Q: The target is the bacterial tryptophan synthase alpha chain: MTTYKQIFEKLDSAALIPFFVIGDPNYDSSLKIVKSALDAGADILELGIPFSDPIADGPTIQKANIRARKSGMTVEKALAFIKEVTSHKPVPVGLLVYYNLIYQYGVERFMADFKAAGGTSVLVADVSIDDSEEIAGPAQKAGLETVFMVTPNTPDHRMASIASKTTGFVYTVSTMGVTGARTKLSDTVASLVERIKGVSEVPVCVGFGISSPEQARRVADAGADGVIVGSRIVQIIEDNADSVEDACAGVGQFIADVKSRLNG

The starting minibinder is: DEEERMIRYLDRLGEIIADILAFRRDLPDEEARQEFGDYLLDRKIENTDEAIIVDVTARDLKTKEIVVTRKITRER

All structures and outcomes here are computed predictions, untested by experiment.

Binder helix residue Arg5 touches target Tyr103 and forms a salt bridge with Glu134, while strand residue Arg43 pairs with target Asp53. What does p.Arg5Tyr/p.Arg43Tyr do?

A: It ranks far lower than the starting design, and no reliable binding mode emerges. Losing both charge pairs may be responsible, though their effects cannot be separated.

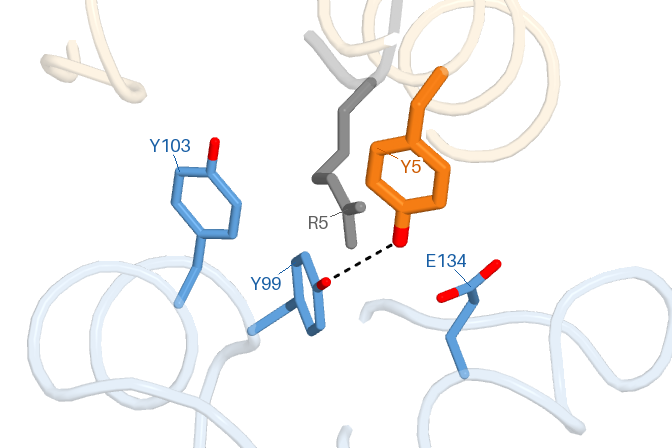
Substitution p.Arg5Tyr near target Tyr103 and Glu134, with the old side chain gray, the new one orange and target residues blue. In every panel, a dashed line is a polar contact in that particular model; only those that persist from model to model count as bonds in the text.

Q: On the binder's first strand, Ala32 rests against target Asp53, and Gln34 contacts target Phe51 and hydrogen-bonds to Asn100. How does p.Ala32Leu/p.Gln34His fare?

A: It ranks worse than the parent, the best design so far, and its placement is uncertain. Leucine might crowd the aspartate, or histidine might miss the hydrogen bond.

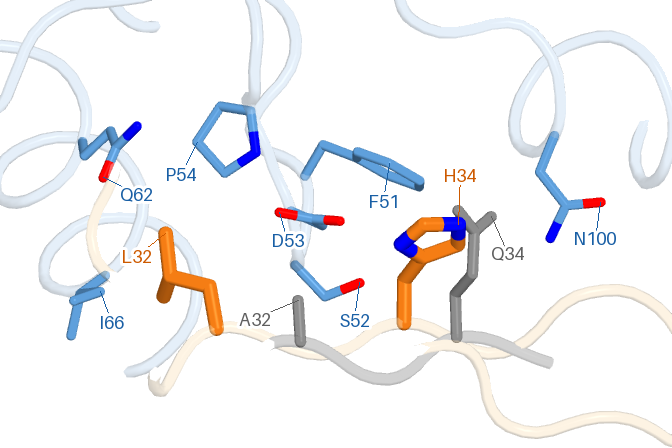
Substitutions p.Ala32Leu/p.Gln34His near target Phe51, Asp53 and Asn100.

Q: What about p.Tyr9Arg/p.Arg12Leu/p.Glu35Tyr/p.Asp49Leu? In the helix, Tyr9 touches target Tyr99 and hydrogen-bonds to Asp126, while Arg12 pairs with target Asp131. The binder's Glu35 backbone hydrogen-bonds to target Asn100; its loop residue Asp49 has no lasting contact.

A: This variant greatly underperforms in silico, with no dependable pose. Disrupting the helix's polar contacts with the target's aspartates is one plausible cause.

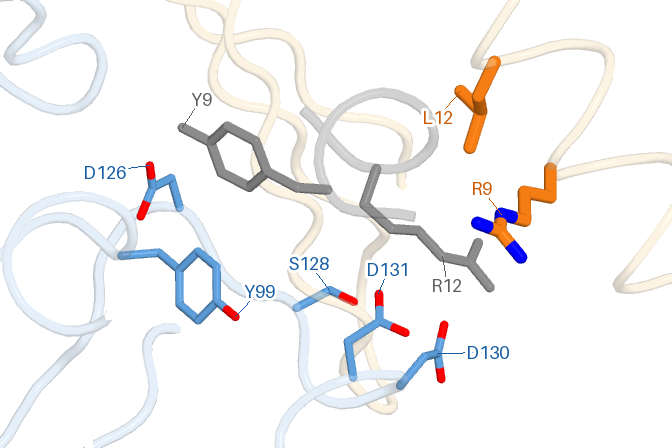
Substitutions p.Tyr9Arg/p.Arg12Leu, overlaid on the parent's pose, near target Tyr99, Asp126 and Asp131.

Q: And p.Gln34Leu/p.Phe36Thr? Gln34 meets target Phe51 and Asn100, and its strand neighbor Phe36 lies against target Tyr99, Asn100 and Tyr103.

A: The pair is predicted to weaken binding, and the geometry is unresolved. Leucine lacks glutamine's hydrogen-bonding amide, and small, polar threonine may cover the tyrosines poorly.

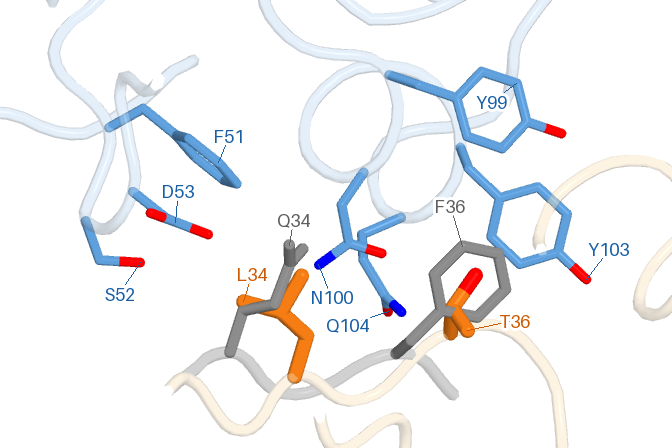
Substitutions p.Gln34Leu/p.Phe36Thr near target Phe51, Tyr99, Asn100 and Tyr103.

Q: The binder's terminal Arg76 makes no consistent target contact. What happens with p.Arg76Asp?

A: It ranks far worse, without a trustworthy pose. The contacts do not explain why this charge reversal matters.

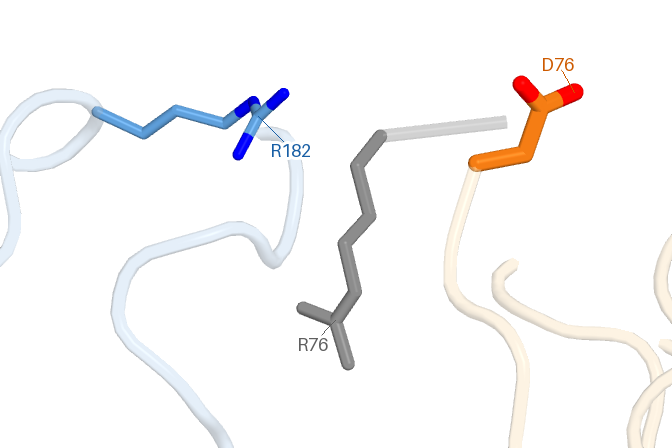
Substitution p.Arg76Asp, overlaid on the parent's pose, with target Arg182.

Q: Helix residue Leu13 only grazes target Ile55 and Asp126. How does p.Leu13Asn compare?

A: It is predicted to weaken binding greatly, and the binder cannot be placed reliably. Asparagine is polar and a poor helix former, so it may unsettle the binder's own packing.

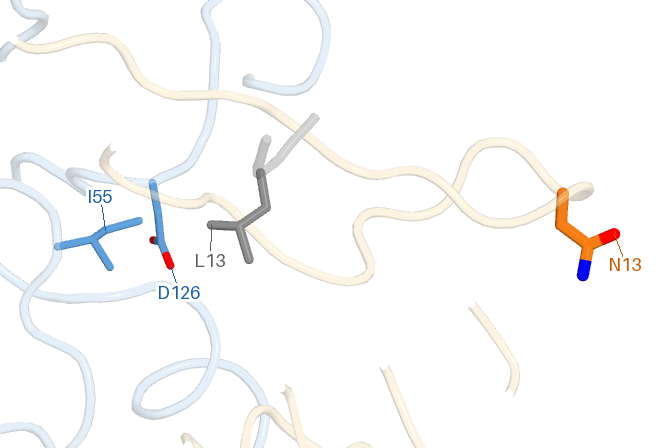
Substitution p.Leu13Asn, overlaid on the parent's pose, near target Ile55 and Asp126.

Q: What of p.Arg5Leu/p.Ile17Arg? Arg5 contacts target Tyr103 and Glu134, and Ile17, further along the helix, leans on target Ile55.

A: The variant ranks far lower and has no clear binding mode. It removes a salt bridge and puts charge at a hydrophobic contact; either could be costly.

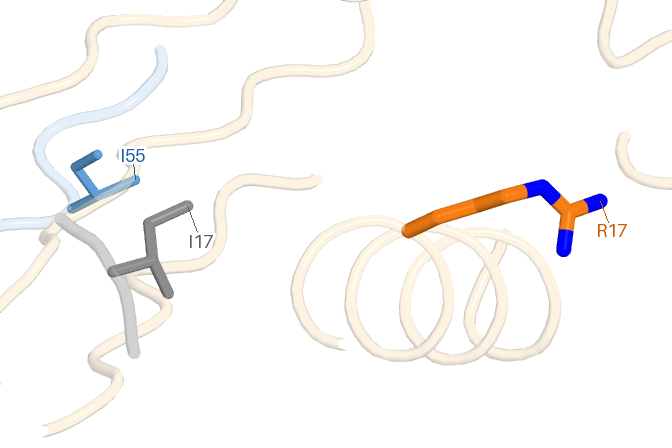
Substitution p.Ile17Arg, overlaid on the parent's pose, beside target Ile55.

Q: How about p.Tyr9Asn alone, replacing the side chain that touches target Tyr99 and hydrogen-bonds to Asp126?

A: It underperforms by a wide margin in silico, leaving the pose uncertain. Asparagine is probably too short to supply both the ring's packing and the hydroxyl's reach.

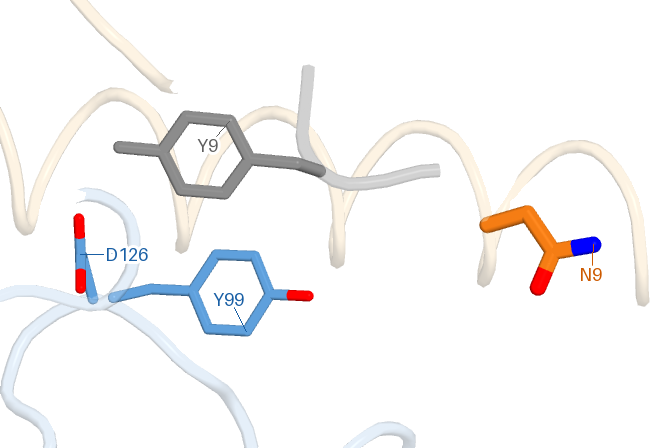
Substitution p.Tyr9Asn, overlaid on the parent's pose, near target Tyr99 and Asp126.

Q: Helix residue Ile16 sits against target Asp126, Val127 and Ser128. What does p.Ile16Val do?

A: It ranks far higher and becomes the parent. Valine, one methylene smaller, still contacts Asp126. A compact branched side chain may let the helix settle more comfortably against this target loop.

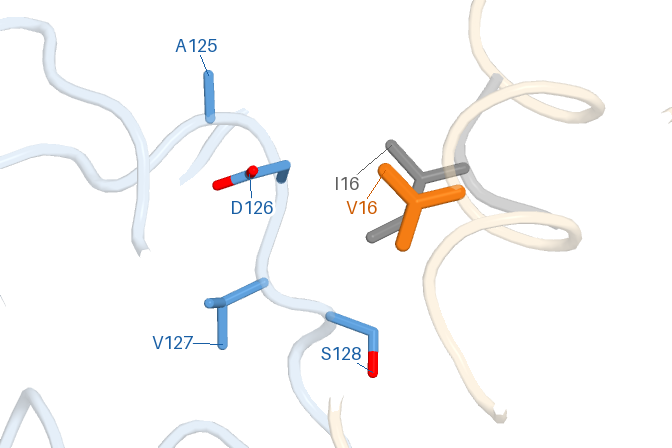
Substitution p.Ile16Val beside target Asp126, Val127 and Ser128.

Q: And p.Tyr9Trp/p.Arg33Lys/p.Gly37Asp/p.Arg43Tyr? Tyr9 engages target Tyr99 and Asp126, the Arg33 backbone hydrogen-bonds to target Ser52, loop residue Gly37 brushes target Gln104, and Arg43 pairs with target Asp53.

A: This combination ranks far worse, with no credible pose. Tryptophan may be too bulky for the tyrosine's site, but no single substitution can be blamed.

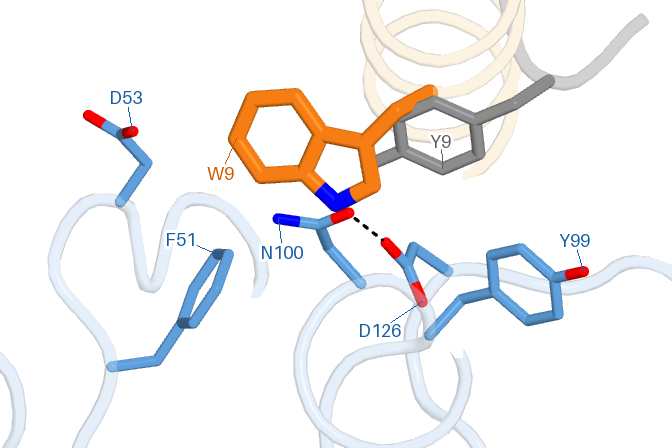
Substitution p.Tyr9Trp near target Tyr99 and Asp126.

Q: What about p.Glu2Arg/p.Val16Ala/p.Arg25His/p.Asp29Ala? In the helix, Glu2 skims target Tyr103 and Gln104, and Val16 contacts target Asp126. In the following loop, Arg25 lacks a stable partner and Asp29 grazes target Gln62.

A: Together they are predicted to weaken binding sharply. Arg2 has no lasting contact, Ala16 and Ala29 keep their partners, and His25 brushes target Val178. The binder shifts, separating Tyr9 from target Asp126 and breaking the Arg33 bond to target Ser52, which may explain the drop.

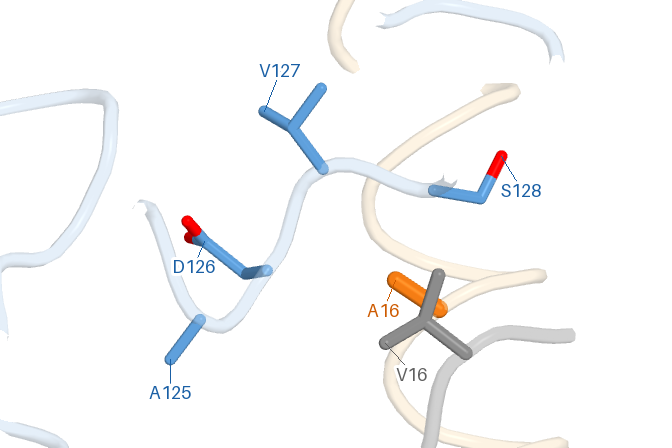
Substitution p.Val16Ala beside target Asp126, Val127 and Ser128.

Q: At the helix's end, Phe23 covers target Thr151, Pro152, Val173, Ser174 and Thr175, while strand residue Glu35 bonds to target Asn100. How does p.Phe23Ser/p.Glu35Asn fare?

A: It ranks lower. Asn35 keeps the backbone hydrogen bond, but Ser23 reaches only Thr151, and binder Tyr9 loses its packing against target Asp126. Removing the ring's broad coverage is the likelier cause.

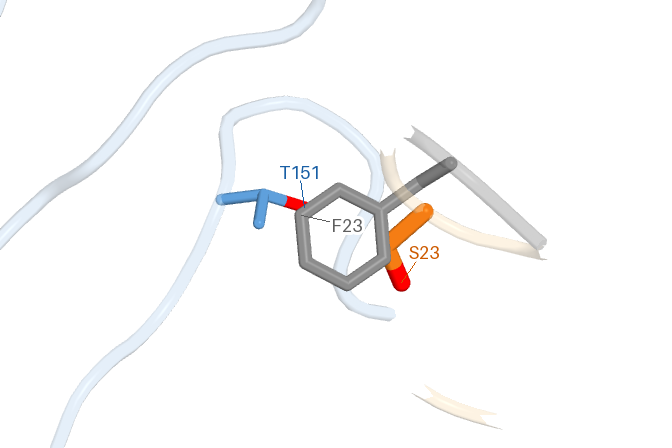
Substitution p.Phe23Ser beside target Thr151, with the parent overlaid on the new pose.

Q: What does p.Glu30Phe/p.Ala32Gly/p.Phe36Ile/p.Arg43Tyr do in the binder's strands? Glu30 has no regular partner, Ala32 and Arg43 meet target Asp53, and Phe36 contacts target Tyr99, Asn100 and Tyr103.

A: It outperforms the parent in silico and replaces it. Phe30 reaches target Ile55 and Gln62, while Tyr43 hydrogen-bonds to Asp53 and lies against it and Ile55. Gly32 scarcely meets Asp53, and Ile36 keeps phenylalanine's partners. Elsewhere, binder Arg8 gains a salt bridge to target Asp131, Met6 replaces Arg5 against target Tyr103, and the Arg33 backbone bond disappears. Burying Ile55 may drive the gain, although Tyr43 also appears in two losing variants, so context seems to matter.

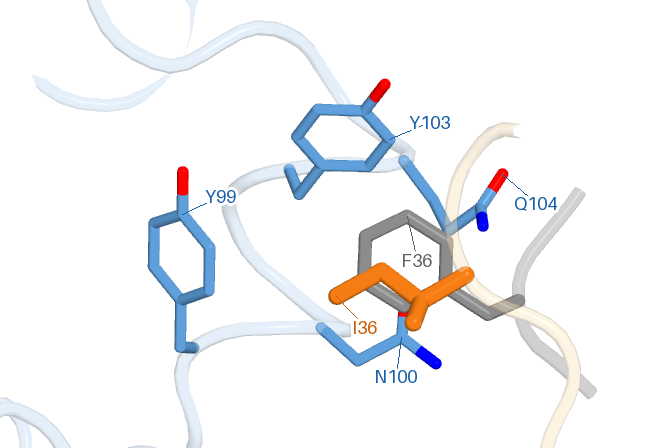
Substitution p.Phe36Ile near target Tyr99, Asn100 and Tyr103.

Q: And p.Arg8Tyr/p.Tyr9Phe/p.Phe23Met/p.Tyr43Phe? Arg8 pairs with target Asp131, Tyr9 and Tyr43 hydrogen-bond to target Asp126 and Asp53 respectively, and Phe23 covers the patch around target Pro152.

A: It ranks far worse, with no settled pose. Removing a positive charge and both hydroxyls may leave those aspartates poorly partnered, though methionine could also contribute.

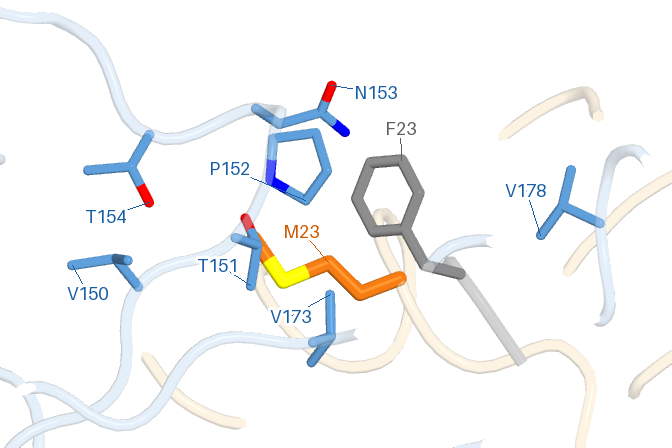
Substitution p.Phe23Met, overlaid on the parent's pose, near target Thr151, Pro152 and Val173.

Q: Binder Val16 touches target Asp126 and Ser128, and Phe30 touches target Ile55 and Gln62. How does p.Val16Gly/p.Phe30Gly compare?

A: It underperforms in silico. Neither glycine holds a contact, and binder Arg12, Leu13 and Ile20 lose packing, although Leu27 now meets target Gly58. Stripping the side chains probably leaves gaps and loosens the backbone.

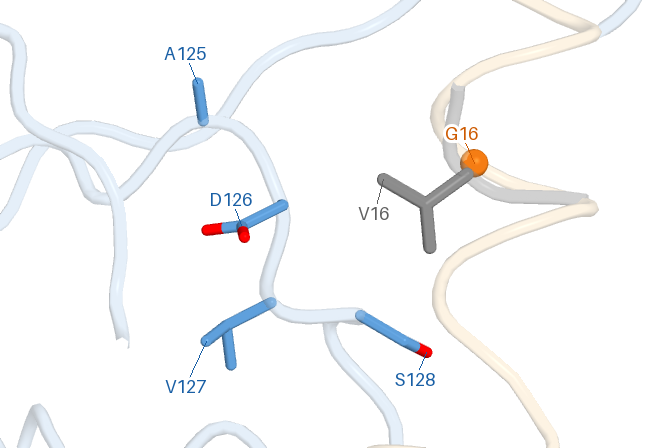
Substitution p.Val16Gly beside target Asp126 and Ser128.

Q: What about p.Gln34Phe/p.Ile72Thr? Gln34 contacts target Phe51 and Asp53 and hydrogen-bonds to Asn100; Ile72, on the binder's fourth strand, has no persistent contact.

A: The pair ranks better and is carried forward. Phe34 lies against Asp53 without the Asn100 bond, Thr72 stays off the interface, and binder Phe30 loses target Gln62. These contacts do not explain the gain, and neither substitution can take sole credit.

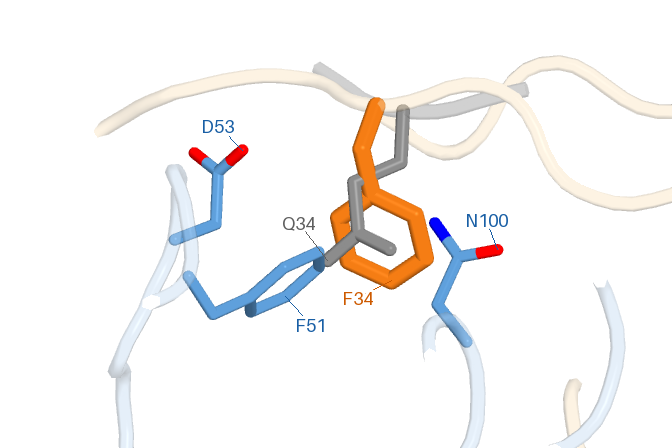
Substitution p.Gln34Phe near target Phe51, Asp53 and Asn100.

Q: Which design ranks highest overall?

A: That variant, which ranks far higher than the start and carries p.Ile16Val/p.Glu30Phe/p.Ala32Gly/p.Gln34Phe/p.Phe36Ile/p.Arg43Tyr/p.Ile72Thr.

Its sequence is: DEEERMIRYLDRLGEVIADILAFRRDLPDFEGRFEIGDYLLDYKIENTDEAIIVDVTARDLKTKEIVVTRKTTRER

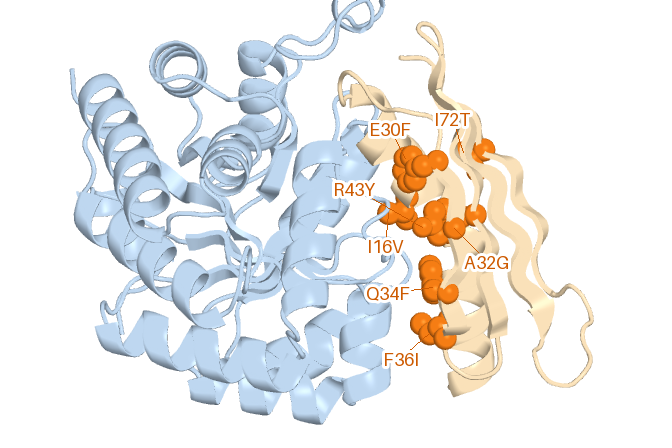
The final complex, with the target pale blue, the binder pale orange and side chains that differ from the start as orange spheres.

Q: What does this target want from a binder?

A: The predictions favor a helix with arginines at 5, 8 and 12 facing target Glu134 and Asp131, and Tyr9 offering a ring to target Tyr99 and a hydroxyl to Asp126. They favor hydrophobic residues at binder positions 13, 17 and 20, compact valine at 16, the only gain isolated to one substitution, and an aromatic ring at 23 over target Pro152.

On the strands, the preferred combination puts Phe30 and Tyr43 against target Ile55, Phe34 and Tyr43 against target Asp53, and hydrophobic Ile36 against target Tyr99 and Tyr103, keeping the Glu35 backbone bond to target Asn100.

The predictions disfavor asparagine at binder positions 9 and 13 and aspartate at 76. Less certainly, since the evidence comes from combined substitutions, they argue against shrinking 16 below valine, removing the rings at 23 and 30, or sacrificing the helix's salt bridges.